User: Which surface of the target, a DUF190 domain-containing protein from Desulfomicrobiaceae, does this 81-residue minibinder cover?

Target: MRGQRIRIYFSETDRHQGKRLADVIMRRAMEHGLKGATLFRGLMGFGSRGVRNASILRLSESLPVVLEVVDAIEPSEAFLKDIIHLAPHVLITREEVDILDLRALVPQT

Starting binder: MPDYWIEIDPNAPLTEIYNGPFTITIRRERHGGRVDITVTVEDARTGESETRVFPDVPESEVQATLDAGLAAAFEWIEERQ

In silico complex, binder last:
Amino acid sequence: MRGQRIRIYFSETDRHQGKRLADVIMRRAMEHGLKGATLFRGLMGFGSRGVRNASILRLSESLPVVLEVVDAIEPSEAFLKDIIHLAPHVLITREEVDILDLRALVPQT
Amino acid sequence: MPDYWIEIDPNAPLTEIYNGPFTITIRRERHGGRVDITVTVEDARTGESETRVFPDVPESEVQATLDAGLAAAFEWIEERQ
């Protein structure tokens, strides 16, 4: 089945109207009827500006998190547009994927 | 530039990256073990854009070319913030 992978990159301590942004985005994924979402918590990361570690020079900085959705195009597109409006400064990647539904291969009782 | 590694699928024909008013679009067209890569960055506020074309990239160099194209696109964004 054609679908897409959406990954939303932000800071663990990001907030929206006093609530943790990760919790807000997860709730929006549920409200859009997505099959699921996964939150990945980075222990350490680096980019073009060097290695980031919460225990060294930037003790007050939070760790990066990634919220991932893999779902059908239509519901995940509506979710994507909602998140772009809700949190315009986060980084979002989107790529088409082929989703394999293994439950369709299991006999029903 | 993001403070963390961004993973993209080097085999995907199209990747879109959104950050504020900016969109990065990466197109890959494969023909025989070679890849044409196009990286476009656009600022929705002004309509300004920049496109970099990397024609005929050998498969072994695709990841390095994607990394360079992304770095240039994020640098372009940084200059406009």
């Amino acid at each position: 089945m054609r679908g897409q992978r959406i990954r939303i990159y932000f800071s663990e301590t990001d907030r929206h109207q006093g609530k943790r942004l990760a919790d807000v985005i997860m709730r929006r994924a549920m409200e859009h009827g997505l099959k699921g979402a996964t939150l990945f918590r980075g222990l350490m990361g680096f980019g073009s500006r060097g290695v980031r570690n919460a225990s060294i020079l930037r003790l007050s900085e939070s760790l990066p998190v990634v919220l991932e959705v893999v779902d059908a195009i239509e519901p995940s597109e509506a979710f994507l547009k909602d998140i772009i409006h809700l949190a315009p400064h986060v980084l979002i990647t989107r790529e088409e994927v082929d989703i394999l539904d293994l439950r369709a291969l299991v006999p029903q009782t | 530039m993001p403070d963390y590694w961004i993973e993209i699928d080097p085999n995907a024909p199209l990747t879109e990256i959104y950050n504020g008013p900016f969109t990065i679009t990466i197109r890959r067209e494969r023909h025989g073990g070679r890849v044409d890569i196009t990286v476009t960055v656009e600022d929705a506020r002004t309509g300004e854009s920049e496109t970099r074309v990397f024609p005929d990239v050998p498969e072994s160099e695709v990841q390095a070319t994607l990394d360079a194209g992304l770095a240039a696109a994020f640098e372009w964004i940084e200059e406009r913030q």

Model: It covers part of the target's beta sheet. The binder's first strand pairs with the target's Ile92 and Arg94, while its N-terminal loop lies across the target's Arg7, Tyr9 and Leu91. All structures and outcomes here are computed, not measured.

User: The first step is G20W. The binder's Gly20, in a loop, shares a backbone hydrogen bond with target Pro88. What happens?

Model: Predicted binding is reduced. The variant cannot be placed reliably, but the loop may need glycine's flexibility or small size.

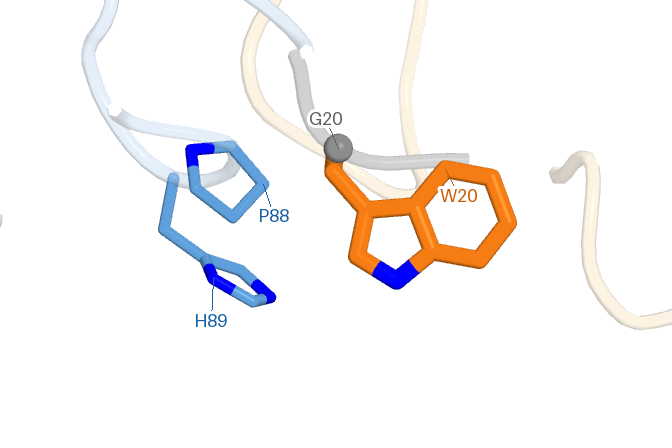
G20W beside target Pro88 and His89, with the old side chain gray, the new one orange and target residues blue. Dashes in these pictures mark polar contacts in a single prediction; the text goes by what most predictions agree on, which may be fewer bonds.

User: What about M1L+Y4T+I6P+L14E? In the binder, Met1 has no lasting contact, Tyr4 packs against target Tyr9 and Pro64, Ile6 meets target Tyr9 and Leu91, and Leu14 grazes target Arg94 through Glu96.

Model: The modelled interaction gets weaker. The binder shifts, Thr4 only brushes target Gly47 and Arg52, and Pro6 keeps Tyr9 but loses Leu91. Lost hydrophobic packing is plausible, though no mutation is isolated.

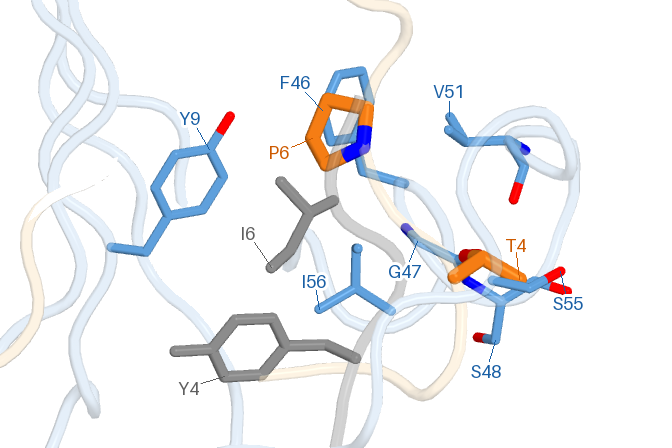
Y4T and I6P near target Tyr9, Phe46 and Gly47, with the old binder overlaid on the new pose.

User: And I6L, at that loop contact with target Tyr9 and Leu91?

Model: Predicted binding is essentially unchanged, so the starting design remains the incumbent, the best so far. Leucine reaches both partners in a shifted pose, suggesting that a similarly sized hydrophobic group suffices.

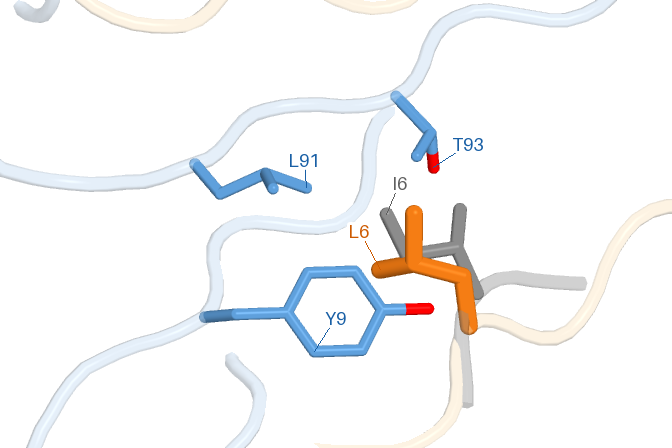
I6L with target Tyr9, Leu91 and Thr93.

User: The binder's Trp5 only skims target Tyr9 and Phe46. What does W5P do?

Model: Predicted affinity is higher, making this the incumbent. Pro5 hardly meets the target, but binder Ala12 now rests against target Glu95, and binder Tyr18 against target Leu80. Proline may stiffen the loop in a useful shape.

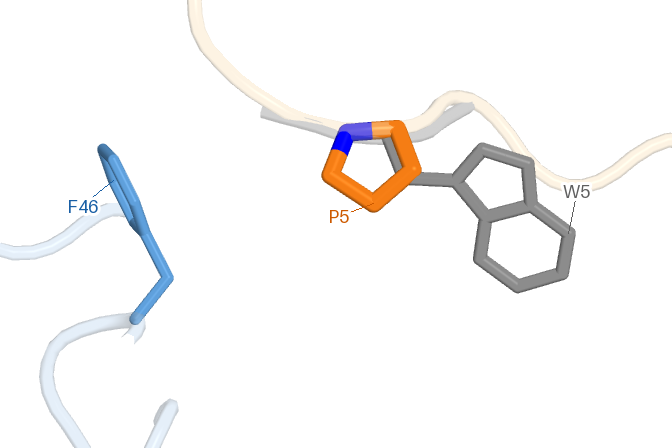
W5P near target Phe46.

User: How does E7V+A12S+E16I+N19Y fare? Binder Glu7 and Glu16 form salt bridges with target Arg7 and Arg94, Ala12 touches target Glu95, and Asn19 hydrogen-bonds to the target backbone at His89 and Val90.

Model: Predicted binding is greatly reduced, and no dependable pose emerges. Removing several polar partnerships together probably explains it, but their shares cannot be separated.

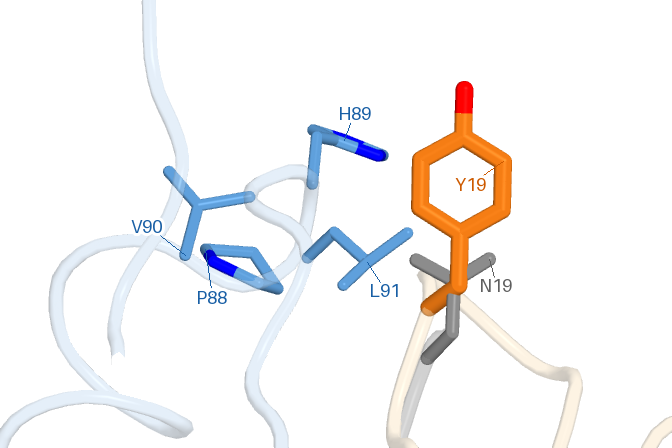
N19Y with target Pro88, His89, Val90 and Leu91.

User: On the binder's first strand, Tyr18 lies against target Leu80, Ile84, Ile92 and Arg94, also hydrogen-bonding to that arginine. What follows from Y18D?

Model: Predicted affinity is lower. Aspartate keeps the backbone bond to target Ile92 and forms a salt bridge with Arg94, which apparently cannot repay the ring's lost hydrophobic packing.

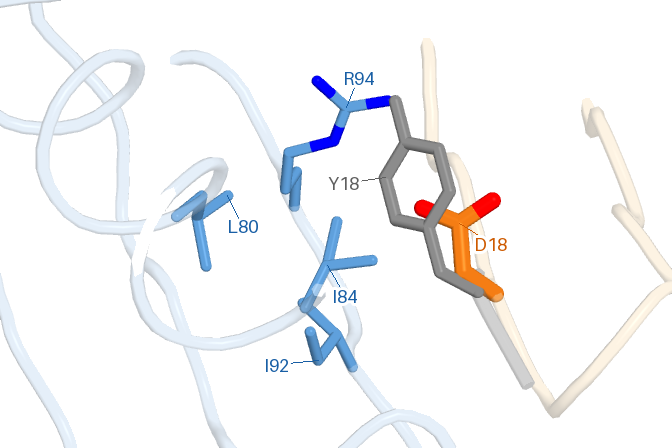
Y18D with target Leu80, Ile84, Ile92 and Arg94.

User: And Y18V, against the same patch?

Model: The modelled interaction gets much weaker. Valine retains only the backbone bond to target Ile92. Although hydrophobic, it seems too short to reach the patch, and it lacks aspartate's compensating charge.

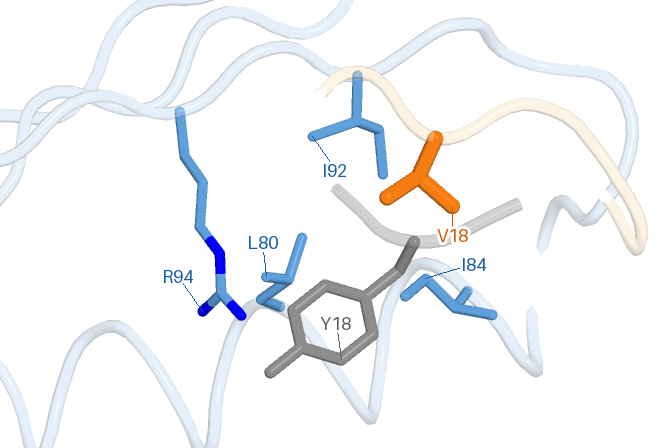
Y18V with target Leu80, Ile84, Ile92 and Arg94.

User: What does I6W do where the binder's isoleucine meets target Tyr9 and Leu91?

Model: Predicted affinity is far lower. Tryptophan keeps both and adds target Val51, while binder Glu7 loses its backbone bond to Tyr9. That bond also disappears harmlessly with I6L, so excess bulk is the likelier cause.

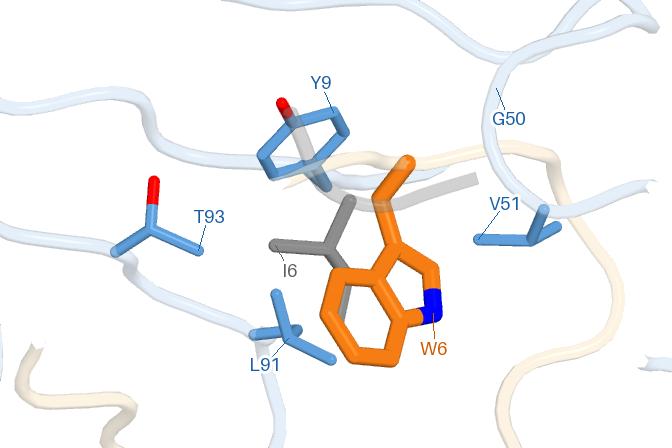
I6W among target Tyr9, Val51 and Leu91.

User: Arg28, on the binder's second strand, just grazes target Glu95. What about R28K?

Model: Predicted binding is improved, and R28K joins W5P in the incumbent. Lysine also just grazes Glu95, but the binder repositions and its Asp9 gains a salt bridge with target Arg5, so the benefit looks indirect.

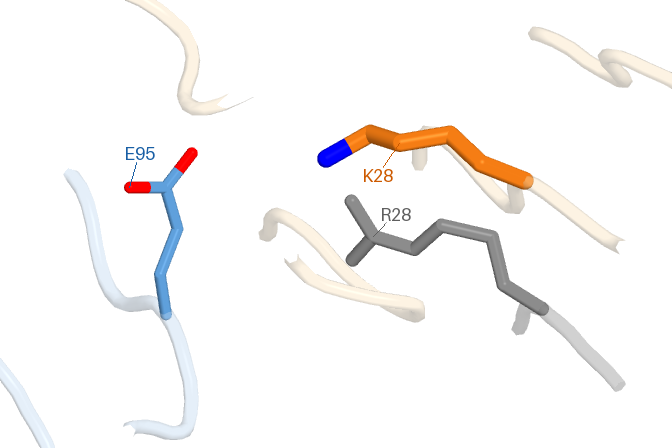
R28K near target Glu95.

User: Binder Tyr4 now sits against target Tyr9, Gly42, Pro64 and Val66. How does Y4F compare?

Model: It leaves predicted binding about unchanged and is not kept. Phenylalanine holds all but Gly42, and binder Asp3 gains a salt bridge with target Arg52. The hydroxyl appears dispensable.

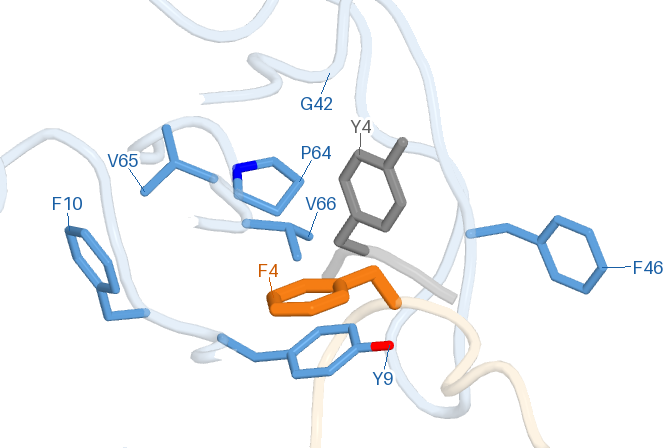
Y4F among target Tyr9, Gly42, Pro64 and Val66.

User: And T65V, at a binder helix position with no stable target contact?

Model: Predicted affinity is about the same, so the incumbent stands. The pose moves, but valine likewise stays off the interface.

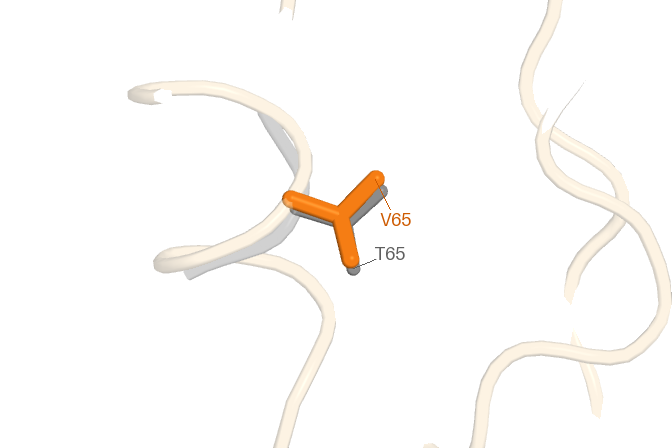
T65V, with no target residue close enough to draw.

User: Binder Glu16 holds target Arg94 through both backbone pairing and a salt bridge. What happens with E16Y?

Model: Predicted binding is sharply reduced. Tyrosine keeps the backbone bond and leans on Arg94, but cannot match its charge. The binder also shifts, separating its Asp9 from target Arg5, and both lost bridges probably contribute.

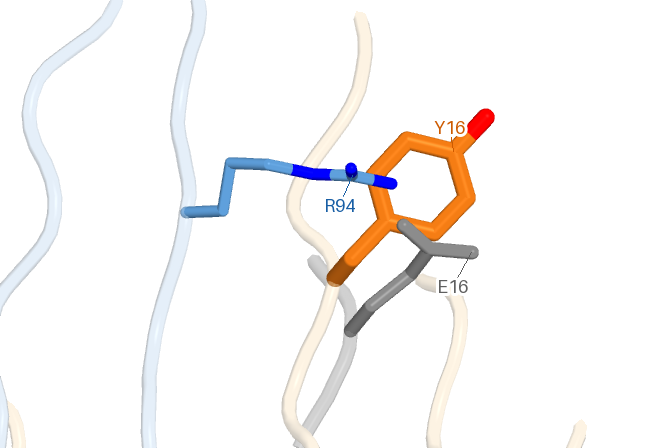
E16Y beside target Arg94.

User: What of M1L+D3Y+D9Q+E78G? Binder Asp3 touches target Pro64, Asp9 bridges to target Arg5 while near the like-charged Glu95, and binder Met1 and Glu78 have no persistent contacts.

Model: The modelled interaction gets weaker. Tyr3 adds contacts with target Gly47, Arg49 and Arg52, while Gln9 touches Arg5 without a salt bridge. Losing that charge may matter, but binder Glu7 picks up Arg5, and Gly78 could loosen the binder's helix, so the cause is uncertain.

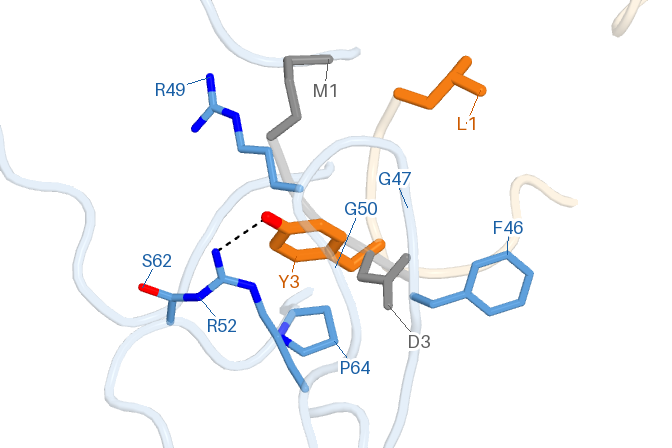
D3Y and M1L with target Gly47, Arg49, Arg52 and Pro64.

User: The next step is P5R+Y18W+F74Y+E78D. Binder Pro5 skims target Tyr9, Tyr18 covers target Ile84, Ile92 and Arg94, Phe74 rests on target Leu91, and Glu78 has no regular partner. What results?

Model: Predicted affinity is much lower. With no trustworthy pose, contacts cannot explain it. Crowding at position 18, added polarity at 74 and a looser loop are all possible.

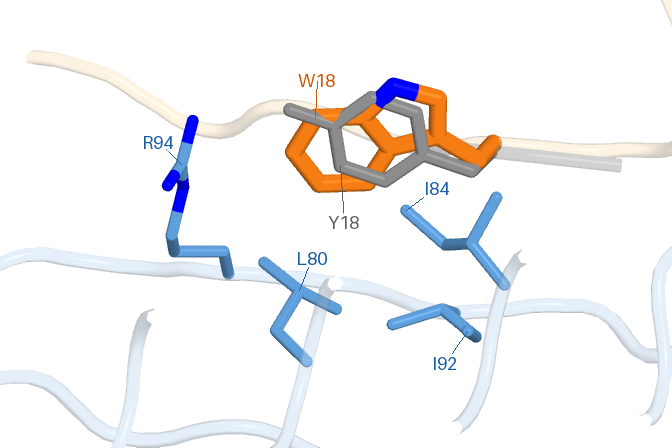
Y18W with target Leu80, Ile84, Ile92 and Arg94.

User: And E16W, replacing the glutamate paired with target Arg94?

Model: The modelled interaction gets far weaker, and the binder's placement becomes uncertain. As with tyrosine, an aromatic ring seems a poor substitute for the negative charge.

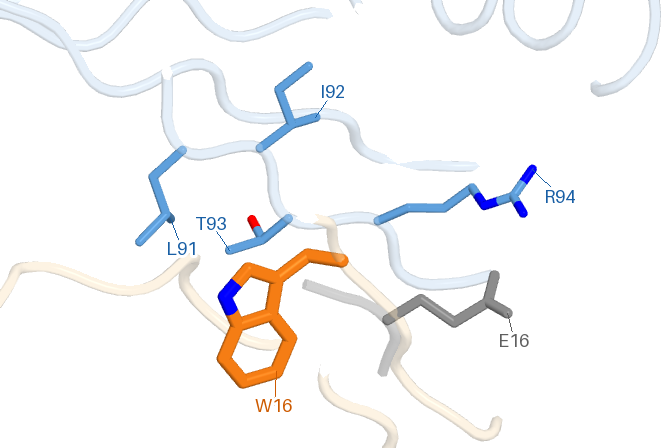
E16W overlaid on the earlier design's pose, with target Leu91 through Arg94.

User: Glu59, in the binder's helix, makes no sustained target contact. What does E59A do?

Model: Predicted binding is effectively unchanged, and the mutation is dropped. Alanine stays clear of the target too. In the shifted pose, binder Asp3 bridges to target Arg49 without evident benefit.

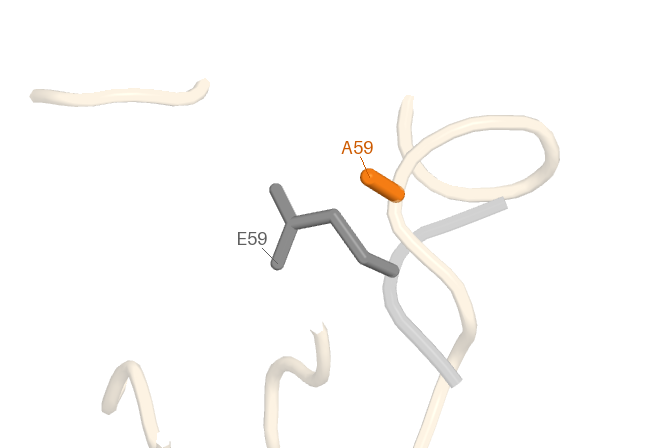
E59A, with no target residue near enough to show.

User: How about P2S, at a binder loop position that currently lacks a steady partner?

Model: Predicted affinity stays level, leaving the incumbent in place. Serine touches target Tyr9, but this small contact apparently adds little.

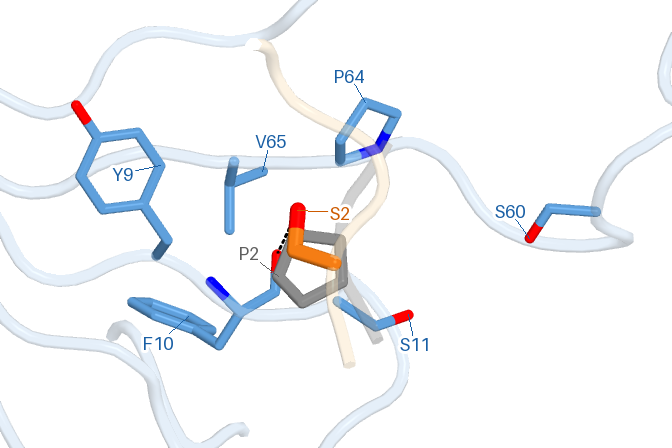
P2S near target Tyr9, Phe10 and Pro64.

User: What about Y4F+L14I+T25V+A44K? Binder Tyr4 contacts target Tyr9, Gly42, Pro64 and Val66, Leu14 brushes target Arg94 through Glu96, and binder Thr25 and Ala44 lie off the interface.

Model: The modelled interaction gets stronger, and all four enter the incumbent. The pose shifts, Phe4 meets target Tyr9, Pro64 and Leu91, and binder Ile6 leaves Tyr9. The other mutated residues gain no contacts. Since Y4F alone is neutral, they presumably contribute, though the contacts do not show how.

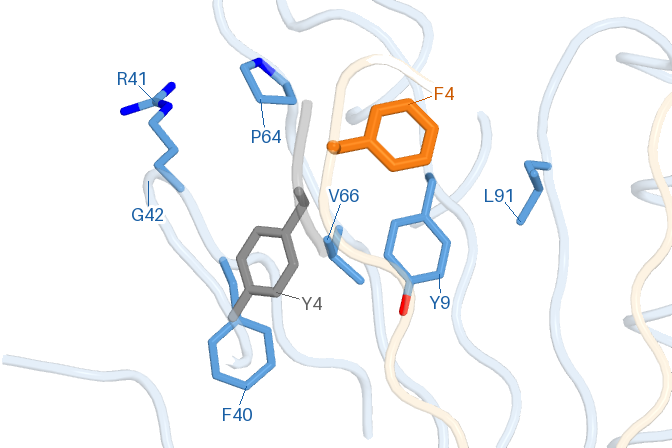
Y4F among target Tyr9, Pro64 and Leu91.

User: And A12K, where the binder's loop rests against target Glu95?

Model: Predicted binding is greatly reduced. Lysine touches Glu95 without forming a salt bridge, and binder Asp9 loses its bridge to target Arg5. The long, positive side chain may disturb that local charge network.

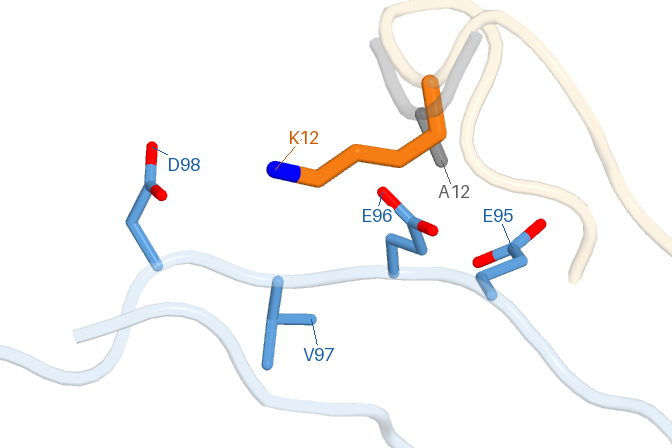
A12K beside target Glu95 through Asp98.

User: Which design is best overall, and what does this target want from a binder?

Model: The best carries Y4F+W5P+L14I+T25V+R28K+A44K, with a confidently modelled interface and far higher predicted affinity than the start.

Final binder: MPDFPIEIDPNAPITEIYNGPFTIVIRKERHGGRVDITVTVEDKRTGESETRVFPDVPESEVQATLDAGLAAAFEWIEERQ

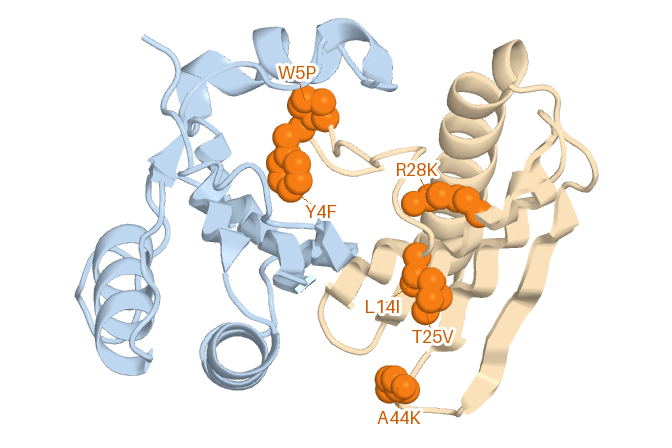
The final complex, with the target pale blue, the binder pale orange and side chains that differ from the start as orange spheres.

The predictions favor a binder strand paired with the target's Ile92 and Arg94, carrying a negative Glu16 for that arginine and a Tyr18 ring that reaches target Ile84 and Ile92, followed by a small Gly20. Binder Thr15 and Asn19 add hydrogen bonds, and Ile17 and Phe74 cover target Leu91, although no step tests these individually.

In the binder's N-terminal loop, they favor an aromatic ring at 4, proline at 5, a medium hydrophobic side chain at 6, and acidic residues at 7 and 9 facing target Arg7 and Arg5, though the acids are only mutated in combinations. They disfavor tryptophan at 6 or 20, aromatics at 16, short side chains at 18 and lysine at 12.